The target was a TfoX/Sxy family protein from Actinomycetota, or possibly one domain of it: MAYDEKLADRVREELGARKNIDEIKMFGGLCFTLNGNMACGVRKDGLLVRVAVDEFEQLLKQPGAHTMDMMAGRTPKGFIVVDGASVSTKPTLKKWVARGVAMAAAMPPKAKGKAKVKKKK

The starting binder was a nanobody, numbered sequentially along its chain like the target: DVQLQESGGGLVQAGGSLRLSCAASGSISSFYVSGWWRQAPGKEREFVARIFESGTTRLADSVKGRFTISIDSAENTLALQMNRLKPEDTAVYYCFAAGSDAYWGQGTQVTVSS

This is the structural model for those sequences.
Amino acid sequence: MAYDEKLADRVREELGARKNIDEIKMFGGLCFTLNGNMACGVRKDGLLVRVAVDEFEQLLKQPGAHTMDMMAGRTPKGFIVVDGASVSTKPTLKKWVARGVAMAAAMPPKAKGKAKVKKKK
Amino acid sequence: DVQLQESGGGLVQAGGSLRLSCAASGSISSFYVSGWWRQAPGKEREFVARIFESGTTRLADSVKGRFTISIDSAENTLALQMNRLKPEDTAVYYCFAAGSDAYWGQGTQVTVSS
Repeated sequence: MAYDEKLADRVREELGARKNIDEIKMFGGLCFTLNGNMACGVRKDGLLVRVAVDEFEQLLKQPGAHTMDMMAGRTPKGFIVVDGASVSTKPTLKKWVARGVAMAAAMPPKAKGKAKVKKKK
Repeated sequence: DVQLQESGGGLVQAGGSLRLSCAASGSISSFYVSGWWRQAPGKEREFVARIFESGTTRLADSVKGRFTISIDSAENTLALQMNRLKPEDTAVYYCFAAGSDAYWGQGTQVTVSS
């Protein structure tokens, strides 16, 4: 699985010591979940961000933003990929990560009684 | 840390109106998204309405045409205007705001009698 490991470290720094963050490998990238809901991820082609469908078209106009290509050519309107160059500064990365975190945090936590969140030291 | 406090709940007859307010200790307009969720007895918390920093709003299908969400920047509050209330709207209503961090209020009870 190939993804930008330096960007992944920068995302870890932006998420900080937040509780209930897990990492999952998915679609050749690394995804960060909050309470079991995907917030953002790191792929070879950049930062993957959960977005509101209501804001999808507007956010695609941002520098370096483009649609997520999935298997079988599907393009979900709930996610945007942002080129690594377009999140090269801390403020730009922070803004995109915050959008994904906010959307994941707005979702109900996954209600599994025995599910345990994988913790990072 | 930002603290959120709801107010404006209460008992109202079906067909009536209530206006909920959510006061924030920090700037409510600085969050990427803020909104309202509700939880009825024995049910999971469900989405009601949200507003983004862009001004875009979204309401749950069950409340479209009856509820309106807005931000009053001068008073630093998030508001939910609830019209034509139904007994099915009875719930604890929670204020929510998120950006880099996420915050929930303690909730305010809304009870709609038939």

All structures and binding effects here are model predictions, and experiments might show otherwise.

Once Thr56Ser was introduced into CDR2, the binder was predicted to bind the target more loosely, so the starting design remained the running best. Thr56 had rested against the target's Asp54. Serine keeps the hydroxyl but lacks the methyl group, suggesting that some nonpolar bulk was useful here, although the mutant could not be placed reliably on the target.

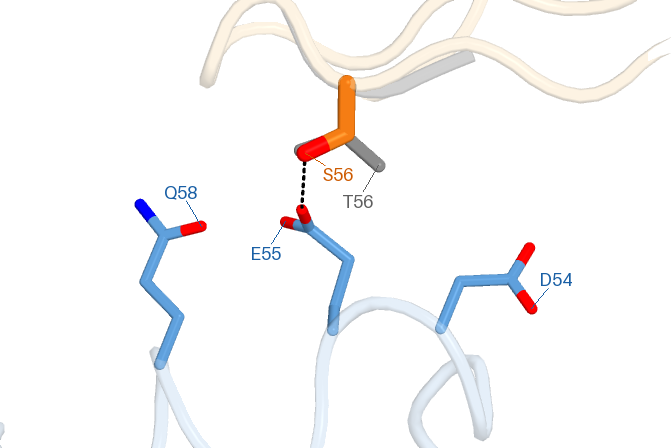
Thr56Ser near the target's Asp54, Glu55 and Gln58, with the old side chain in gray, the new one in orange and target residues in blue. Dashes in these pictures mark polar contacts in a single prediction; the text goes by what most predictions agree on, which may be fewer bonds.

Ser54Asn in CDR2, together with Gly99Met in CDR3, yielded a binder predicted to grip the target far less firmly than the running best. Ser54 had formed a hydrogen bond with the target's Glu55, while Gly99 had only grazed its Ala98, Val101 and Ala102. Both replacements were larger and might have crowded the interface, but the binding mode was uncertain and neither could be singled out.

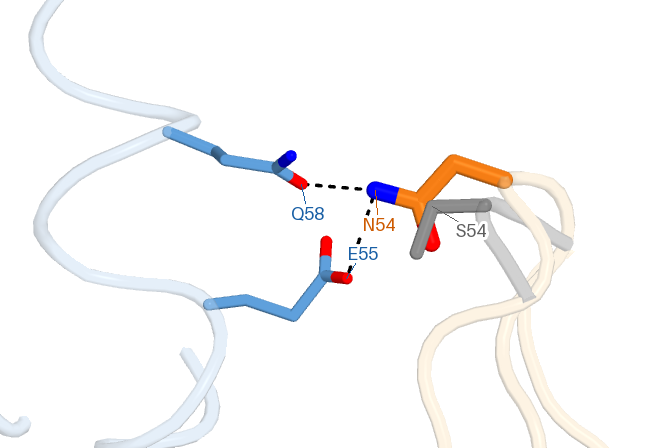
Ser54Asn beside the target's Glu55 and Gln58.

Tyr32Phe in CDR1 was a predicted downgrade to binding. Tyr32 had lain against the target's Arg99, Ala102 and Met103 and made a hydrogen bond to its Glu55. No dependable model of the mutant complex emerged, but phenylalanine lacks only the hydroxyl, which pointed to the bond with Glu55 as the likely loss.

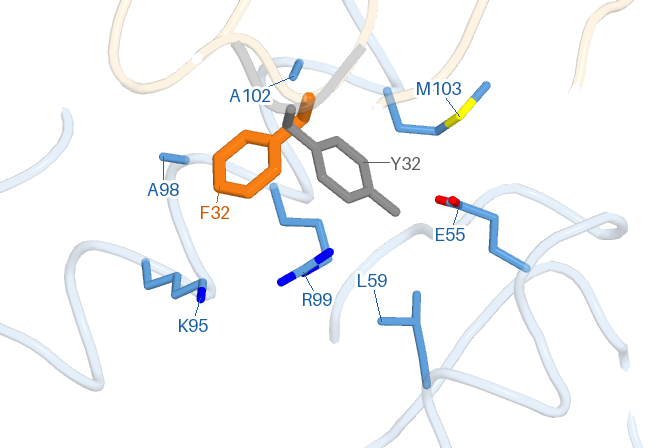
Tyr32Phe among target residues including Glu55, Arg99, Ala102 and Met103.

With Phe52Lys in CDR2, the binder was expected to bind less tightly. Phe52 had covered the target's Ala52, Asp54, Glu55 and Met103. Lysine might seem suited to the two acidic residues, but its position in the complex was unresolved, and a flexible, charged chain was probably a poor substitute for a nonpolar surface.

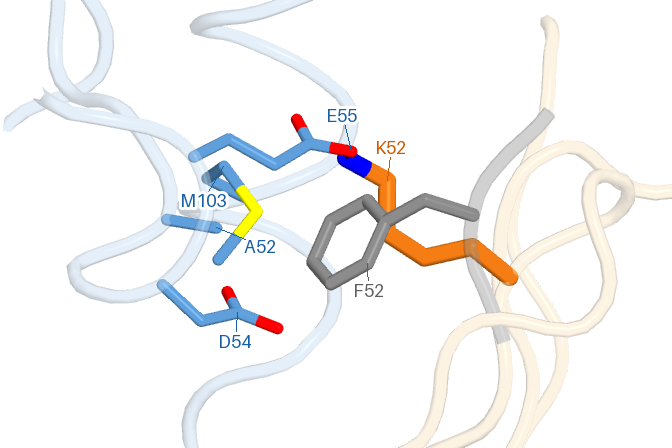
Phe52Lys near the target's Ala52, Asp54, Glu55 and Met103.

Ser54Asp and Ser100Ala, in CDR2 and CDR3 respectively, together strongly disfavored predicted binding and left the complex poorly defined. Aspartate replaced the hydrogen bond donor facing the target's Glu55 with a like charge, a plausible source of repulsion. Ser100 had bonded to the target's Arg18 through its backbone, which alanine could in principle still do. Suspicion therefore fell on Ser54Asp, though the edits were not separated.

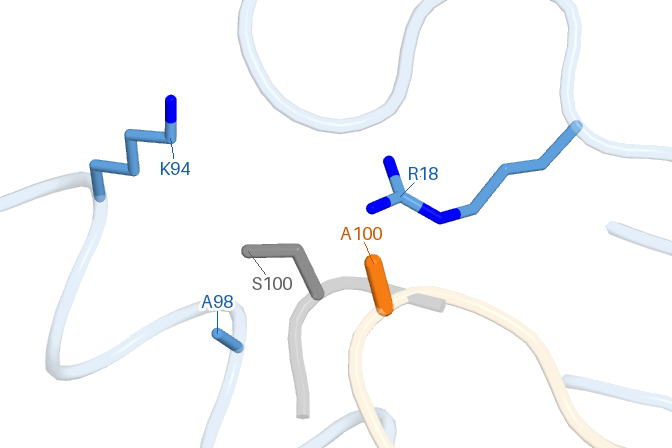
Ser100Ala near the target's Arg18, Lys94 and Ala98.

Relative to the running best, Ala102Leu in CDR3 weakened the predicted association with the target. The binder's Ala102 had made only glancing contact with the target's Ala105. Leucine may have been too bulky for this edge of the interface, but without a trustworthy model of the mutant the cause remained open.

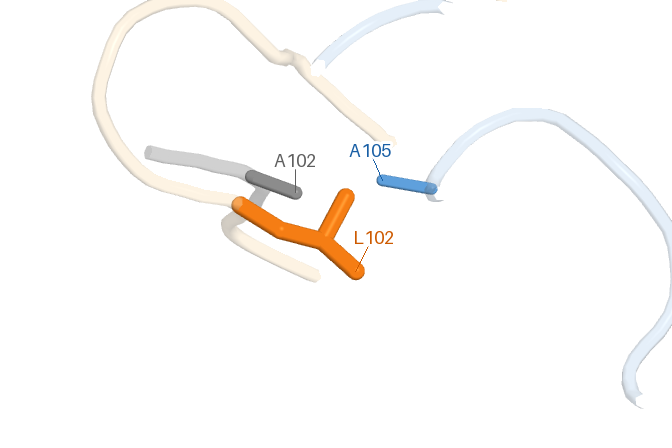
The binder's Ala102Leu edit beside the target's Ala105.

Once Arg50Phe and Phe52Ser were both made in CDR2, the binder was predicted to bind far more loosely. The first edit removed the charge behind a salt bridge with the target's Asp54, and the second removed the ring that had covered its Ala52, Asp54, Glu55 and Met103. Either loss could have mattered, and the mutant had no well-defined placement to help distinguish them.

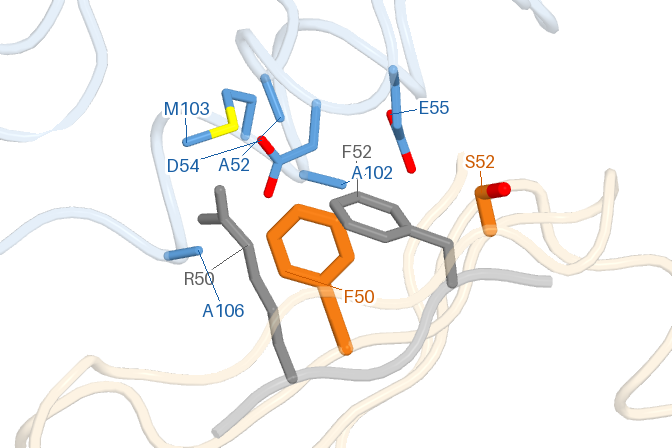
Arg50Phe and Phe52Ser facing target residues including Ala52, Asp54, Glu55 and Met103.

Ser100Ile in CDR3 yielded a binder predicted to grip the target more firmly, and it became the running best. Isoleucine preserved the backbone hydrogen bond to the target's Arg18 and added side-chain contact with Arg18, Val97 and Ala98. The binder's Gly99 also gained a backbone-to-backbone hydrogen bond with the target's Ala102, while framework Trp37 lost contact with the target's Pro108. The branched hydrocarbon probably buried a nonpolar patch of helix that serine had left uncovered.

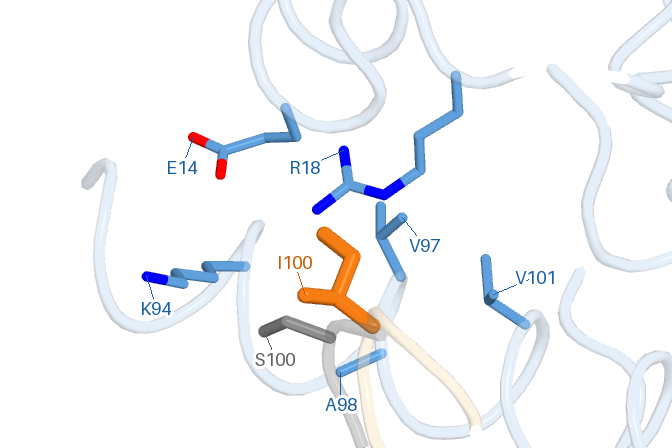
Ser100Ile among target residues including Arg18, Lys94, Val97 and Ala98.

Ser54Gln, made on the Ile100 design, amounted to a large downgrade in predicted binding. In the running best, Ser54 formed hydrogen bonds with the target's Glu55 and Gln58. Glutamine kept no consistent contact with the target, and the backbone bond between the binder's Gly99 and the target's Ala102 also disappeared. The site appeared to need a short hydroxyl side chain, in keeping with the earlier mutants containing asparagine or aspartate.

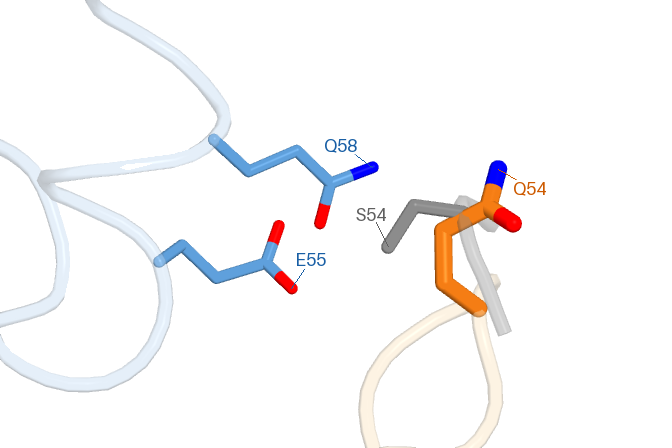
Ser54Gln beside the target's Glu55 and Gln58.

With Tyr32Trp in CDR1, the binder was expected to bind far less tightly. Tyr32 had been nestled against the target's Glu55, Arg99, Ala102 and Met103, with a hydrogen bond to Glu55. The mutant's arrangement was uncertain, but tryptophan is broader and presents its donor in a different place. Taken with Tyr32Phe, this suggested that both the shape and the hydroxyl of tyrosine mattered.

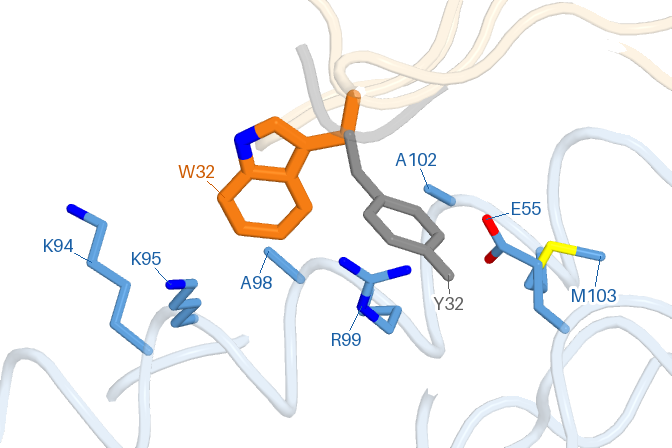
Tyr32Trp among target residues including Glu55, Arg99, Ala102 and Met103.

Phe52Leu and Thr56Ile, made together within CDR2, favored predicted binding, and both were carried forward. Leu52 retained contact with the target's Glu55 but gave up those with Ala52, Asp54 and Met103. Ile56 lay against the target's Asp54 and Glu55, whereas threonine had contacted Asp54 and formed a hydrogen bond with Gln58. The binder also lost the bond from its Ser54 to Gln58 and the contact of its Arg58 with Asp54.

The two aliphatic side chains may have fitted better over the carbon portions of the acidic residues, consistent with the poorer predictions for mutants with serine at either position or lysine at position 52. The contacts alone did not account for the gain, however, and neither edit could be credited individually.

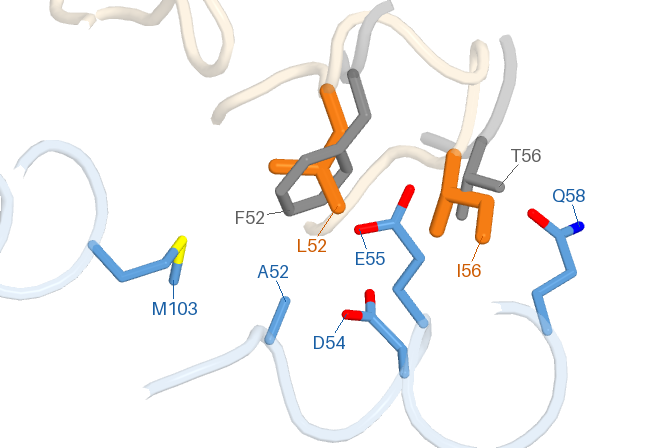
Phe52Leu and Thr56Ile near the target's Ala52, Asp54, Glu55, Gln58 and Met103.

Relative to the new running best, Glu53Gly in CDR2 weakened the predicted association. Glu53 had only brushed the target's Lys95, and glycine made no lasting contact. The binder's Tyr32 also changed partners, gaining the target's Ala98 but losing Ala102 and both its packing and its hydrogen bond with Glu55. The glutamate may have supplied a favorable charge near Lys95, or glycine may have loosened the loop and thereby unsettled Tyr32.

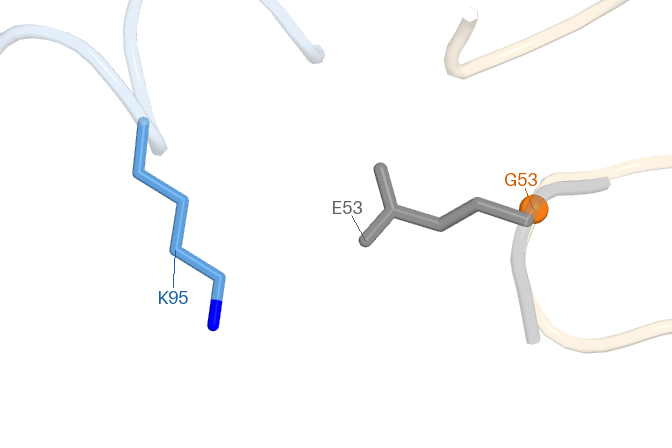
Glu53Gly near the target's Lys95.

Once Ser54Gly was introduced into CDR2, the binder was predicted to bind more loosely. The hydrogen bond to the target's Glu55 vanished, with no stable contact replacing it. Because glycine adds no bulk, crowding could not explain every loss at this position, and the serine hydroxyl itself appeared to contribute.

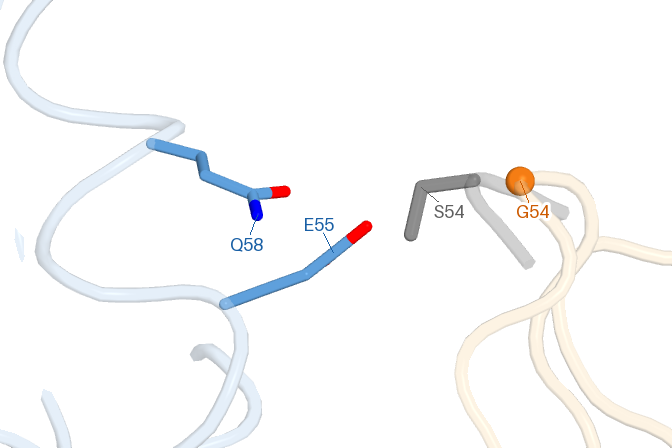
Ser54Gly beside the target's Glu55 and Gln58.

Thr57Ile in CDR2 yielded a binder predicted to grip the target more firmly, and the edit was kept. Threonine and isoleucine both had only marginal contact with the target's Asp54, so the contacts did not explain the improvement. An indirect effect on the shape of the loop was possible.

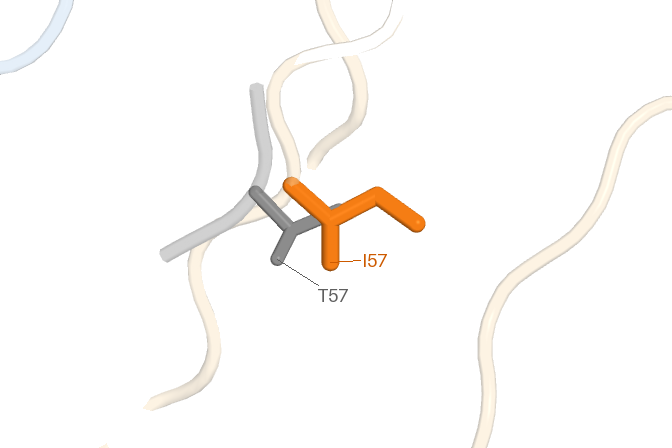
Thr57Ile, with no target residue close enough to be drawn.

Val33Leu in CDR1, added to the Ile57 design, was a predicted upgrade to binding and gave the next running best. Val33 had sat against the target's Ala102 and Met103, whereas leucine only skimmed them. The reduced contact offered no direct explanation, though leucine may have supported neighboring binder residues such as Tyr32 differently.

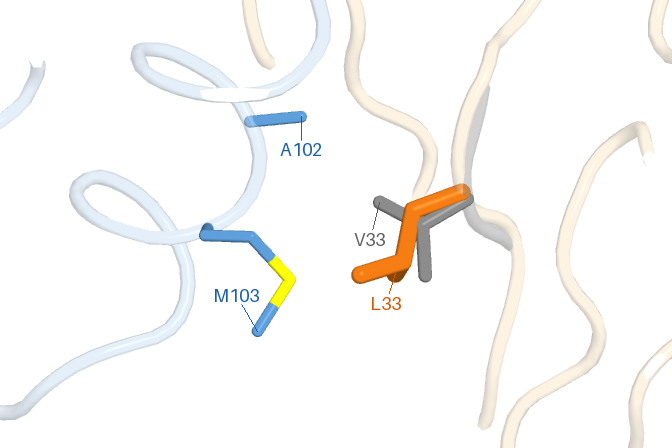
Val33Leu near the target's Ala102 and Met103.

With Ala98Tyr in CDR3, the binder was expected to bind far less tightly. The binder's Ala98 had fitted against the target's Ala102. Tyrosine kept that contact and extended to Ala105 and Ala106, but the binder's Phe96 lost its contact with Ala106. The large ring probably competed with Phe96 on a helix face that required close approach, so touching more residues brought no benefit.

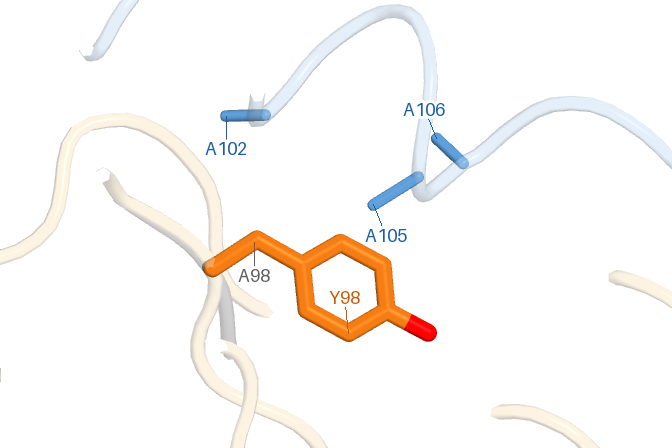
The binder's Ala98Tyr edit beside the target's Ala102, Ala105 and Ala106.

Ile100Tyr within CDR3 disfavored predicted binding, and isoleucine was retained. Tyrosine kept the backbone bond to the target's Arg18 and the contact with Lys94, and it reached Glu14, forming a hydrogen bond with that residue's backbone. However, it gave up isoleucine's contacts with the target's Val97 and Ala98, and the binder's Tyr32 lost contact with the target's Met103. As with serine, leaving the nonpolar patch uncovered appeared costly, and the new hydrogen bond did not compensate.

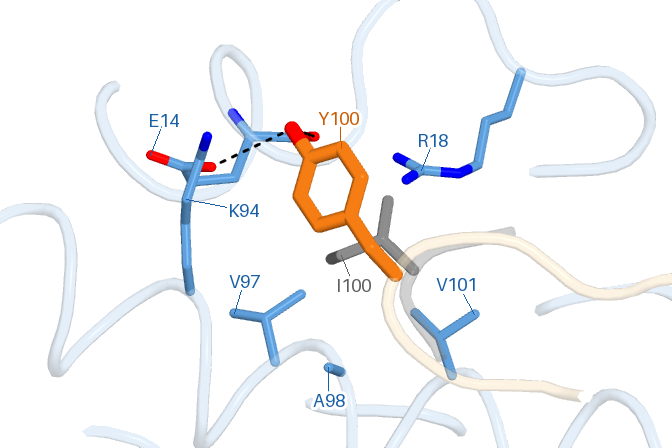
Ile100Tyr among target residues including Glu14, Arg18, Lys94, Val97 and Ala98.

The best design overall carried Val33Leu, Phe52Leu, Thr56Ile, Thr57Ile and Ser100Ile, and was predicted to bind far better than the starting design, with a confidently modelled interface: DVQLQESGGGLVQAGGSLRLSCAASGSISSFYLSGWWRQAPGKEREFVARILESGIIRLADSVKGRFTISIDSAENTLALQMNRLKPEDTAVYYCFAAGIDAYWGQGTQVTVSS

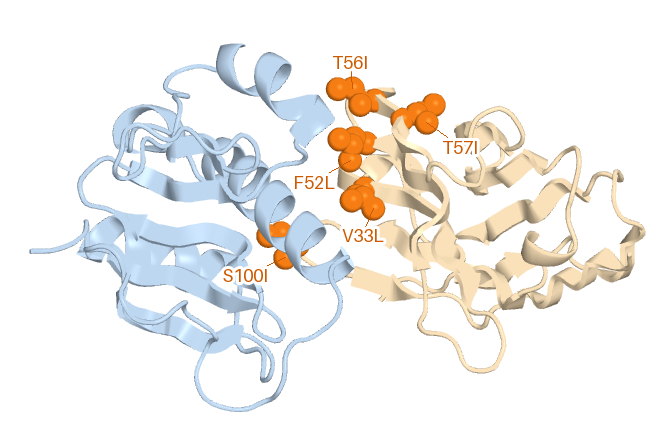
The final complex, with the target in pale blue, the binder in pale orange and the side chains that differ from the start as orange spheres.

Overall, the predictions favored precise polar partners for the target's Asp54 and Glu55, with aliphatic cover around them. The binder's Tyr32 and Ser54 both formed hydrogen bonds with Glu55, and no replacement tried at either position was favored. Arg50 paired with Asp54, while Leu52 and Ile56, favored as a pair, lay over this acidic patch. Further salt bridges in the final model joined the binder's Glu53 to the target's Lys95 and its Asp101 to Arg18, although Asp101 was never varied.

Along the target helix from Lys94 to Ala106, the predictions favored closely fitting nonpolar groups. These were the binder's Ile100 over Lys94, Val97 and Ala98, its Tyr32 ring over Arg99, Ala102 and Met103, its small Ala98 opposite Ala102, and its Phe96 and Trp37 near Ala106. Leu33 and Ile57 were also favored, for reasons the contacts did not reveal. The predictions argued against losing the hydroxyls aimed at Glu55, placing lysine at binder position 52, shrinking positions 53 or 56, and adding bulk at positions 32, 54, 98 or 102. They also disfavored trading the nonpolar fit at position 100 for an extra hydrogen bond.